Our target is a periplasmic heavy metal sensor from an Armatimonadota bacterium, or possibly one domain of it: MEDTTMRHGMGGVMHRETKMGLAMTGLGLRGMGLGLRAMFRLLPLRIIMHAEELGLSDEQVNRFRDRYSDAWKEMIQLNSHIKVNMIDLKNAVMREDMDMKTAEDKAREIGRLKGEKSVAMIHAMHDMREILTQEQFNRVRDMVTNWFKSTFEMPGMEMEEEEEEEYEDMPEGSV

Our starting design is a helical minibinder of 65 residues: DELDKAIKKLEKLIGKISNEKHKKFLKEQLRLVKFVKKNPFDKDIVKGLIRFVRRIYRYFLRREQ

Predicted complex (target, then binder):
Amino acid sequence: MEDTTMRHGMGGVMHRETKMGLAMTGLGLRGMGLGLRAMFRLLPLRIIMHAEELGLSDEQVNRFRDRYSDAWKEMIQLNSHIKVNMIDLKNAVMREDMDMKTAEDKAREIGRLKGEKSVAMIHAMHDMREILTQEQFNRVRDMVTNWFKSTFEMPGMEMEEEEEEEYEDMPEGSV
Amino acid sequence: DELDKAIKKLEKLIGKISNEKHKKFLKEQLRLVKFVKKNPFDKDIVKGLIRFVRRIYRYFLRREQ
Repeated sequence: MEDTTMRHGMGGVMHRETKMGLAMTGLGLRGMGLGLRAMFRLLPLRIIMHAEELGLSDEQVNRFRDRYSDAWKEMIQLNSHIKVNMIDLKNAVMREDMDMKTAEDKAREIGRLKGEKSVAMIHAMHDMREILTQEQFNRVRDMVTNWFKSTFEMPGMEMEEEEEEEYEDMPEGSV
Repeated sequence: DELDKAIKKLEKLIGKISNEKHKKFLKEQLRLVKFVKKNPFDKDIVKGLIRFVRRIYRYFLRREQ
């Protein structure tokens, strides 16, 4: 059956699609001034915004929105764990007799959790990519190029941001 | 609200910027923020977008100083 071509191509397509997903999140689109965090914050919103143009069904949009929302819930959990470890690290360092064992352990755990955040974003972008057909993905790739091609005219506009900016913006902006 | 403030910031920049590529970039971001305002998303997603707009605004303020 000609549909067995899909099985053979699926194996190759999944491997190639996974590489394209990573290229979108890191290597392939980084030259346009977008880091992993900026891509995670912006690209899914733009895909949903252009769902009709991309030919997404209502089910595809719902699955996309659900997966994106679940990924943000995971980010919230990881950020909370990082915050707790940051507090423990600060307290261990601030003791008159510094608790070196605790400080080292908390610093390492913070690093591990930040790595988990990156992995979670990559998995989420991969899973959202899997909702799209190859044709739909090709359209996204073309649109992303148009959306962000002009960012190279903005030197110093790095899209991957330090977490300090995330915390510095919180207090008055919520009112 | 915060989305309304973001829209005003982007519109202000668009009105002042003469570089056509920068204007195109800003108009695309304005369209995104307006879409998110009309189509509700989880508040943490919206906060992420607001932070992005603030970074854009600071970028252009630095260039005007």

The site has a helical part, where the target offers nonpolar residues such as L42, L45, I48, M49 and W72 among several arginines, and a loop that begins at M154 and turns acidic. The binder faces it with its second and third helices and the loop between them. Every structure and outcome here comes from prediction, and nothing has been measured. Each step makes one replacement in the best design so far, which we'll call the template.

We begin with Y59->K. This tyrosine in the binder's third helix lies along the target loop from M154 to M157 and hydrogen-bonds to the backbone of P155. The modeled complex suggests that lysine leaves binding about where it is in the template. Of those partners it keeps only G156, so the ring's hold on the loop seems dispensable. We keep the template.

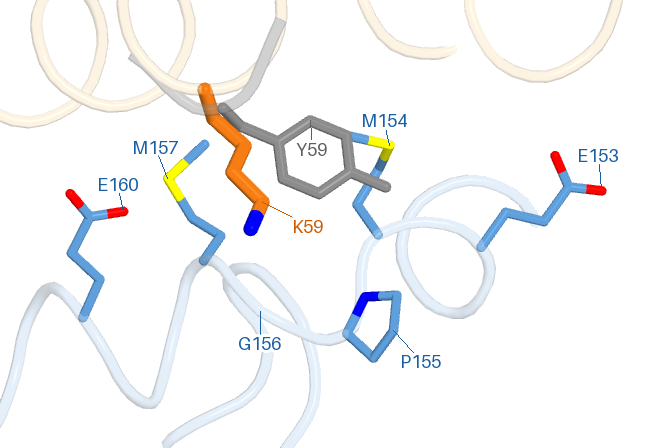
Y59->K beside target residues E153 to M157 and E160, with the old side chain gray, the new one orange and the target blue. In every panel, a dashed line is a polar contact in that particular model; the text follows the consensus of the predictions, so the two can differ.

Next comes E2->D, in the binder's first helix, where the glutamate has no lasting contact with the target. With this replacement, predicted affinity is preserved. The aspartate finds no steady partner either, which probably explains it, and the template stands.

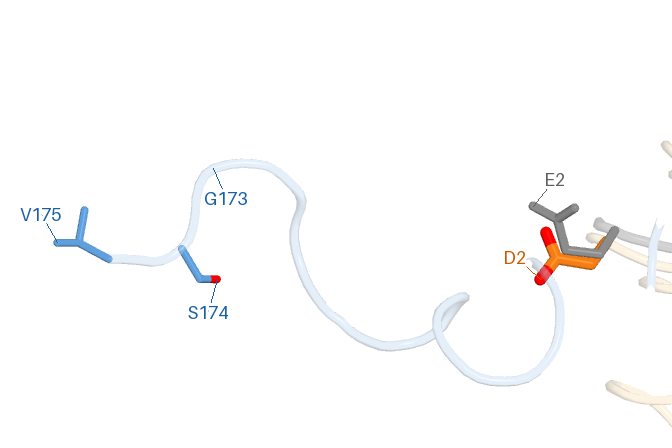
E2->D, with target residues G173, S174 and V175.

In the second helix, V36->W replaces a valine that rests against the target's L45. Carrying the tryptophan, the modeled complex appears far less stable than the template. The binder can no longer be placed with confidence, so we can only infer that the large ring has no room where valine fits. Valine stays.

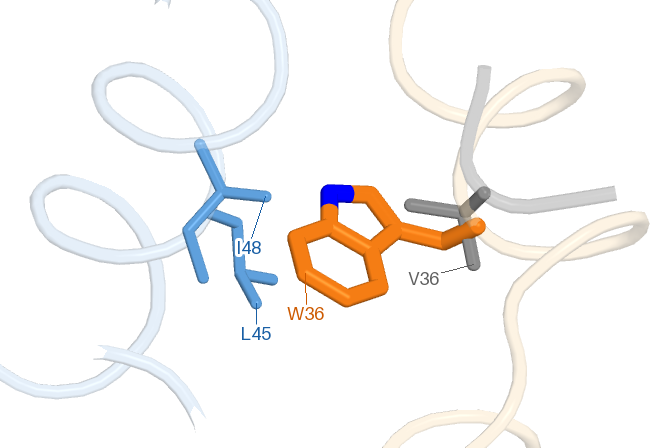
V36->W, with target residues L45 and I48.

Q29->N shortens a second-helix side chain that hydrogen-bonds to the target's R46. The model suggests essentially no change in binding. Asparagine makes the same bond, so either amide seems to serve. Elsewhere, the binder's R62 gains a salt bridge to target E160 while some packing on the target loop goes. The template is unchanged.

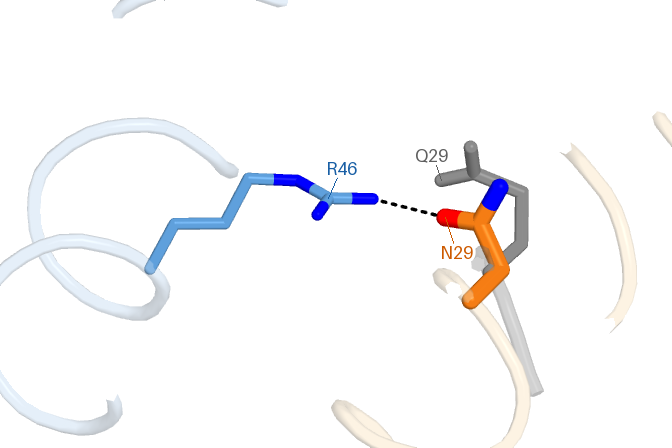
Q29->N, with target residue R46.

Next door is E28->D. The binder's glutamate meets target R46 through a salt bridge and a backbone hydrogen bond. With aspartate, computed affinity holds about level. The hydrogen bond goes, as does the salt bridge from binder K21 to target E153, but the charge pairing with R46 survives and may be enough. We stay with glutamate.

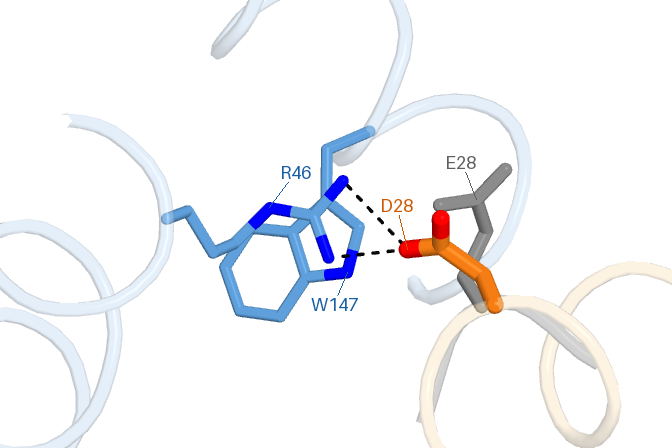
E28->D, with target residues R46 and W147.

Back in the third helix, F52->L replaces a ring that touches the target's L42 and M159. The predicted complex appears less stable than the template. Leucine retains only L42, and binder F25 loses touch with target T151. The smaller side chain probably fills this nonpolar space less well, and we keep phenylalanine.

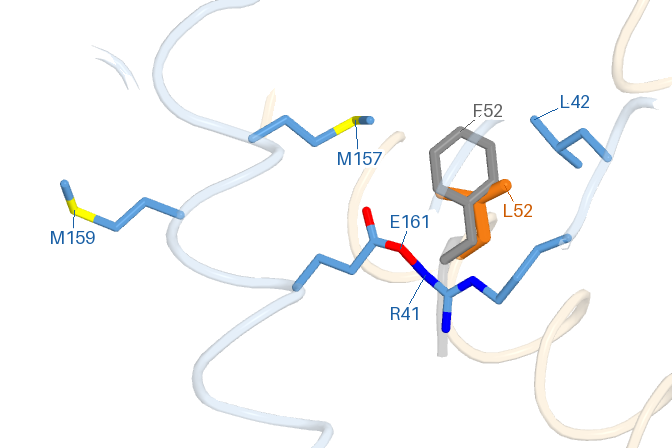
F52->L, with target residues R41, L42, M157, M159 and E161.

F35->I concerns a ring in the binder's second helix that sits against the target's I48 and M49. The modeled complex suggests that this replacement greatly loosens binding. No reliable arrangement of the two proteins emerges. Isoleucine is nonpolar too, so the ring's reach or flat shape may be what is missing. The replacement is dropped.

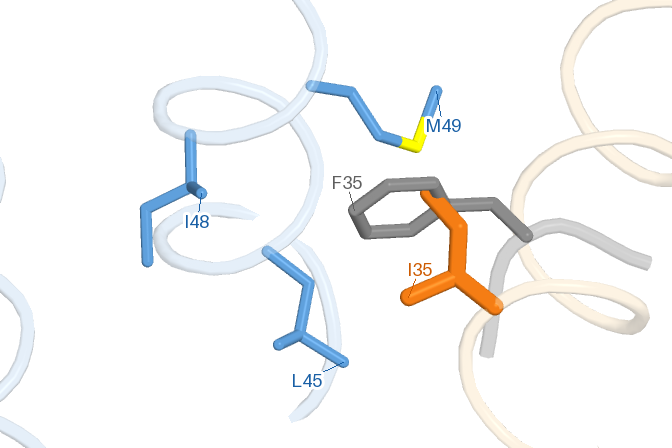
F35->I, with target residues L45, I48 and M49.

At the start of the third helix we have D44->P, where the aspartate leans on the target's W72 and I76. Predicted affinity stays much the same. Proline touches both residues, suggesting that this contact needs no charge, and the first turn of a helix generally accommodates proline well. The template remains.

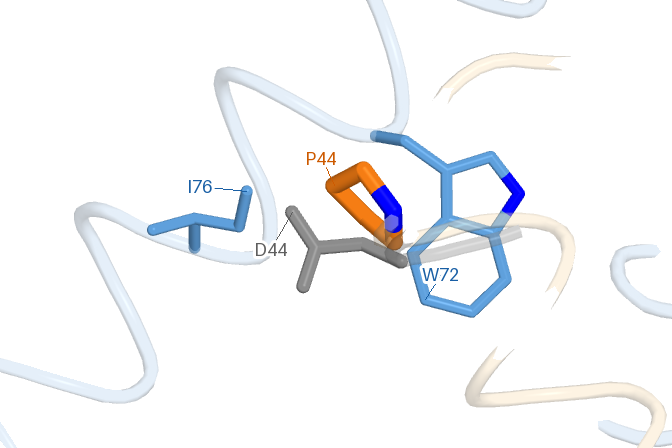
D44->P, with target residues W72 and I76.

A turn further along is G48->S, at a binder glycine that only grazes the target's R41. With serine, the modeled complex appears more stable than the template. The new side chain nestles against target R41 and W72. It probably fills space that glycine leaves empty, and it may also steady the helix. This design becomes the template.

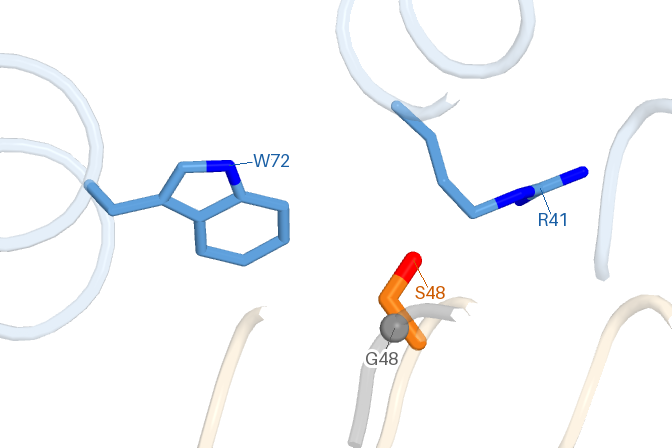
G48->S, with target residues R41 and W72.

Now D44->E, at a binder aspartate that in this template touches just the target's I76. The model suggests that binding is neither tighter nor looser. Glutamate also reaches target W72, but brings its charge near target D169, and the two effects may cancel. We keep aspartate.

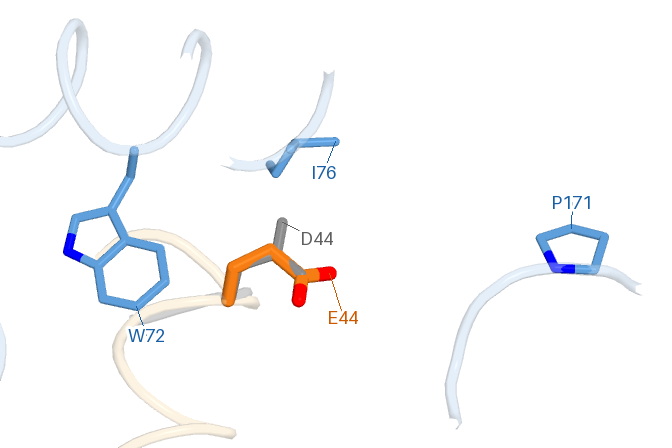
D44->E, with target residues W72, I76 and P171.

I45->Q changes the neighboring third-helix residue, which nests among the target's L45, Y68 and W72. Here predicted affinity slips. Glutamine keeps the two aromatic partners but loses L45. In the binder's loop, F41 also parts from target R65, and D42 loses its hydrogen bond to target S69. A polar amide seems poorly suited to this hydrophobic patch, and isoleucine stays.

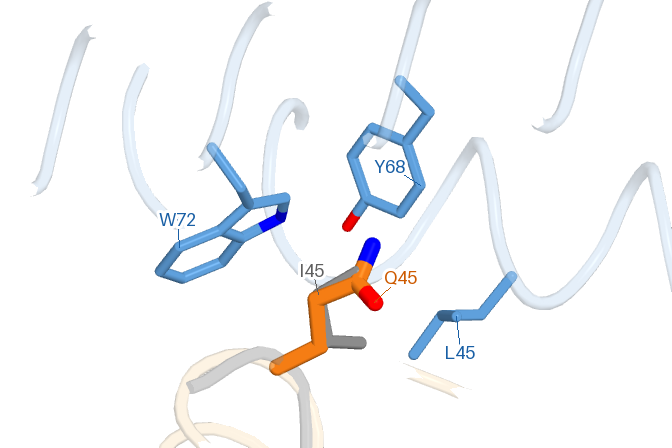
I45->Q, with target residues L45, Y68 and W72.

With F35->Q we return to the binder ring that covers the target's I48 and M49. The computed complex appears much less stable than the template. As with isoleucine, the binder's position becomes uncertain. Since a nonpolar and a polar substitute both fare badly, the likely requirement is a broad aromatic face. We retain phenylalanine.

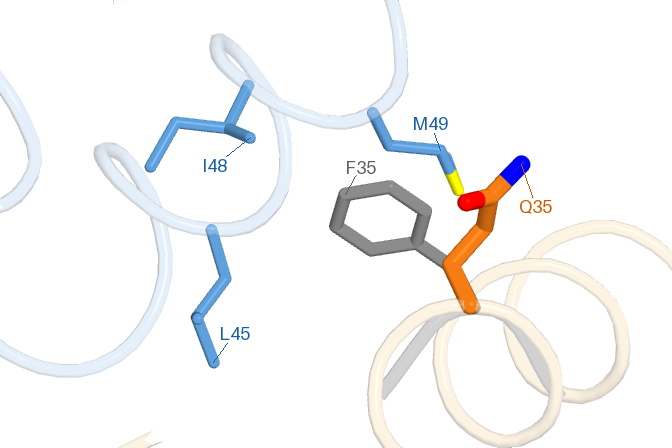
F35->Q, with target residues L45, I48 and M49.

Then comes S48->Y, at the third-helix serine that touches the target's R41 and W72. The modeled complex suggests that tyrosine tightens binding. It keeps both partners and extends to target A38 and L42. Nearby, binder L49 now meets target L42, and binder F52 trades target M159 for A38. The ring probably fills a hollow that serine only begins to occupy, and aromatic rings generally pack well against arginine and tryptophan. This is our new template.

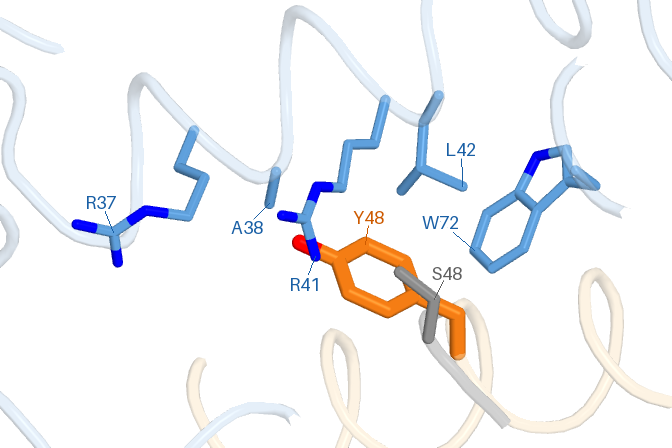
S48->Y, with target residues R37, A38, R41, L42 and W72.

Near the binder's C-terminus, R63->S removes an arginine that hydrogen-bonds to the backbone of target P155. With serine, expected affinity is preserved. The serine has no stable contact, and binder Y59 also loses its hydrogen bonds to the target's M154 and P155. Again, bonds to this loop seem to count for little, perhaps because it is flexible. The template stands.

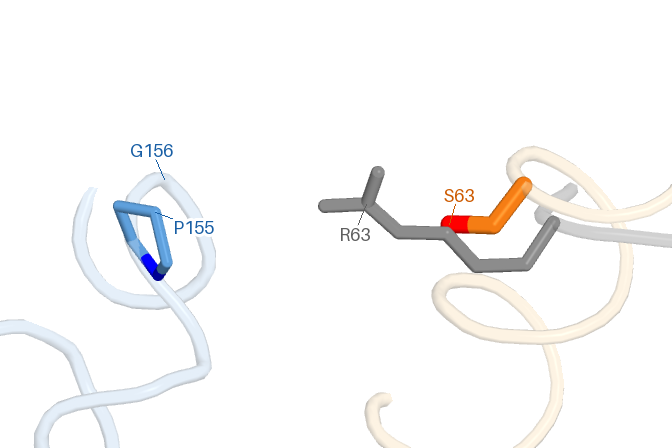
R63->S, with target residues P155 and G156.

E28->S revisits the second-helix glutamate, which in this template hydrogen-bonds to the target's H50. Carrying serine, the predicted complex appears less stable than the template. Serine bonds to target R46 instead, while binder F25, R31 and L49 lose their packing on target W147, M49 and L42, respectively. Aspartate was tolerated in the earlier template, so an acidic group may help seat this helix beside R46 and H50. Glutamate stays.

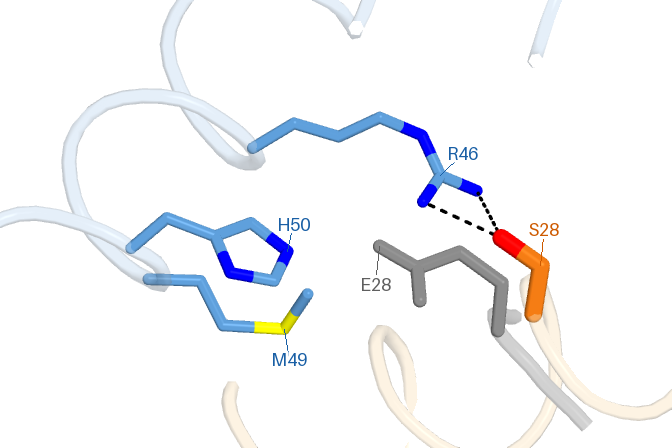
E28->S, with target residues R46, M49 and H50.

D44->P now comes up again, on the template with tyrosine at 48, where the binder's aspartate touches the target's I76. The model suggests no real change in binding. Proline contacts target W72 as well as I76, apparently without benefit, and we keep the template.

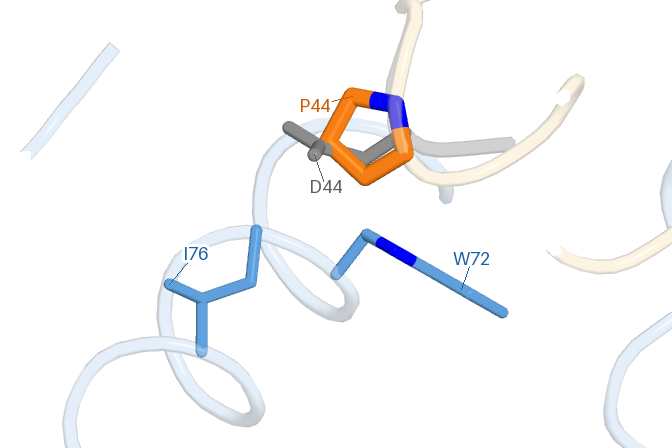
D44->P in the template containing Y48, with target residues W72 and I76.

The best design overall differs from the start only by G48->Y, reached by way of serine. It is predicted to bind far better than the starting design, with a confidently modeled interface.

Its sequence is: DELDKAIKKLEKLIGKISNEKHKKFLKEQLRLVKFVKKNPFDKDIVKYLIRFVRRIYRYFLRREQ

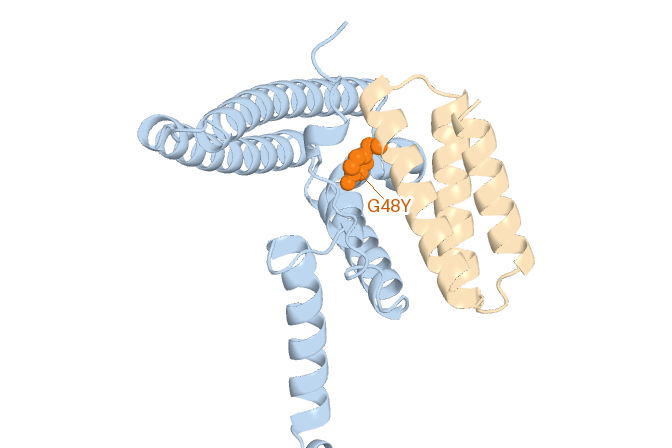
The whole final complex, with the target pale blue, the binder pale orange and the side chain that differs from the start as orange spheres.

So what does this target want from a binder? The predictions favor close, largely nonpolar packing on its helices. That means an aromatic ring at binder position 35 over target I48 and M49, a compact nonpolar residue at 36 against target L45, and a hydrophobic one at 45 among target L45, Y68 and W72. They favor tyrosine at 48, spanning target A38, R41, L42 and W72, with phenylalanine at 52 alongside it, and an acidic residue at 28 near target R46 and H50.

Binder positions 2, 29, 44, 59 and 63 tolerate the replacements tried, and individual hydrogen bonds to the target's loop look optional. What the predictions advise against is losing the ring at 35 or putting tryptophan at 36, both at a large cost. They also disfavor a polar residue at 45, a smaller one at 52, serine at 28, and leaving the space at 48 unfilled.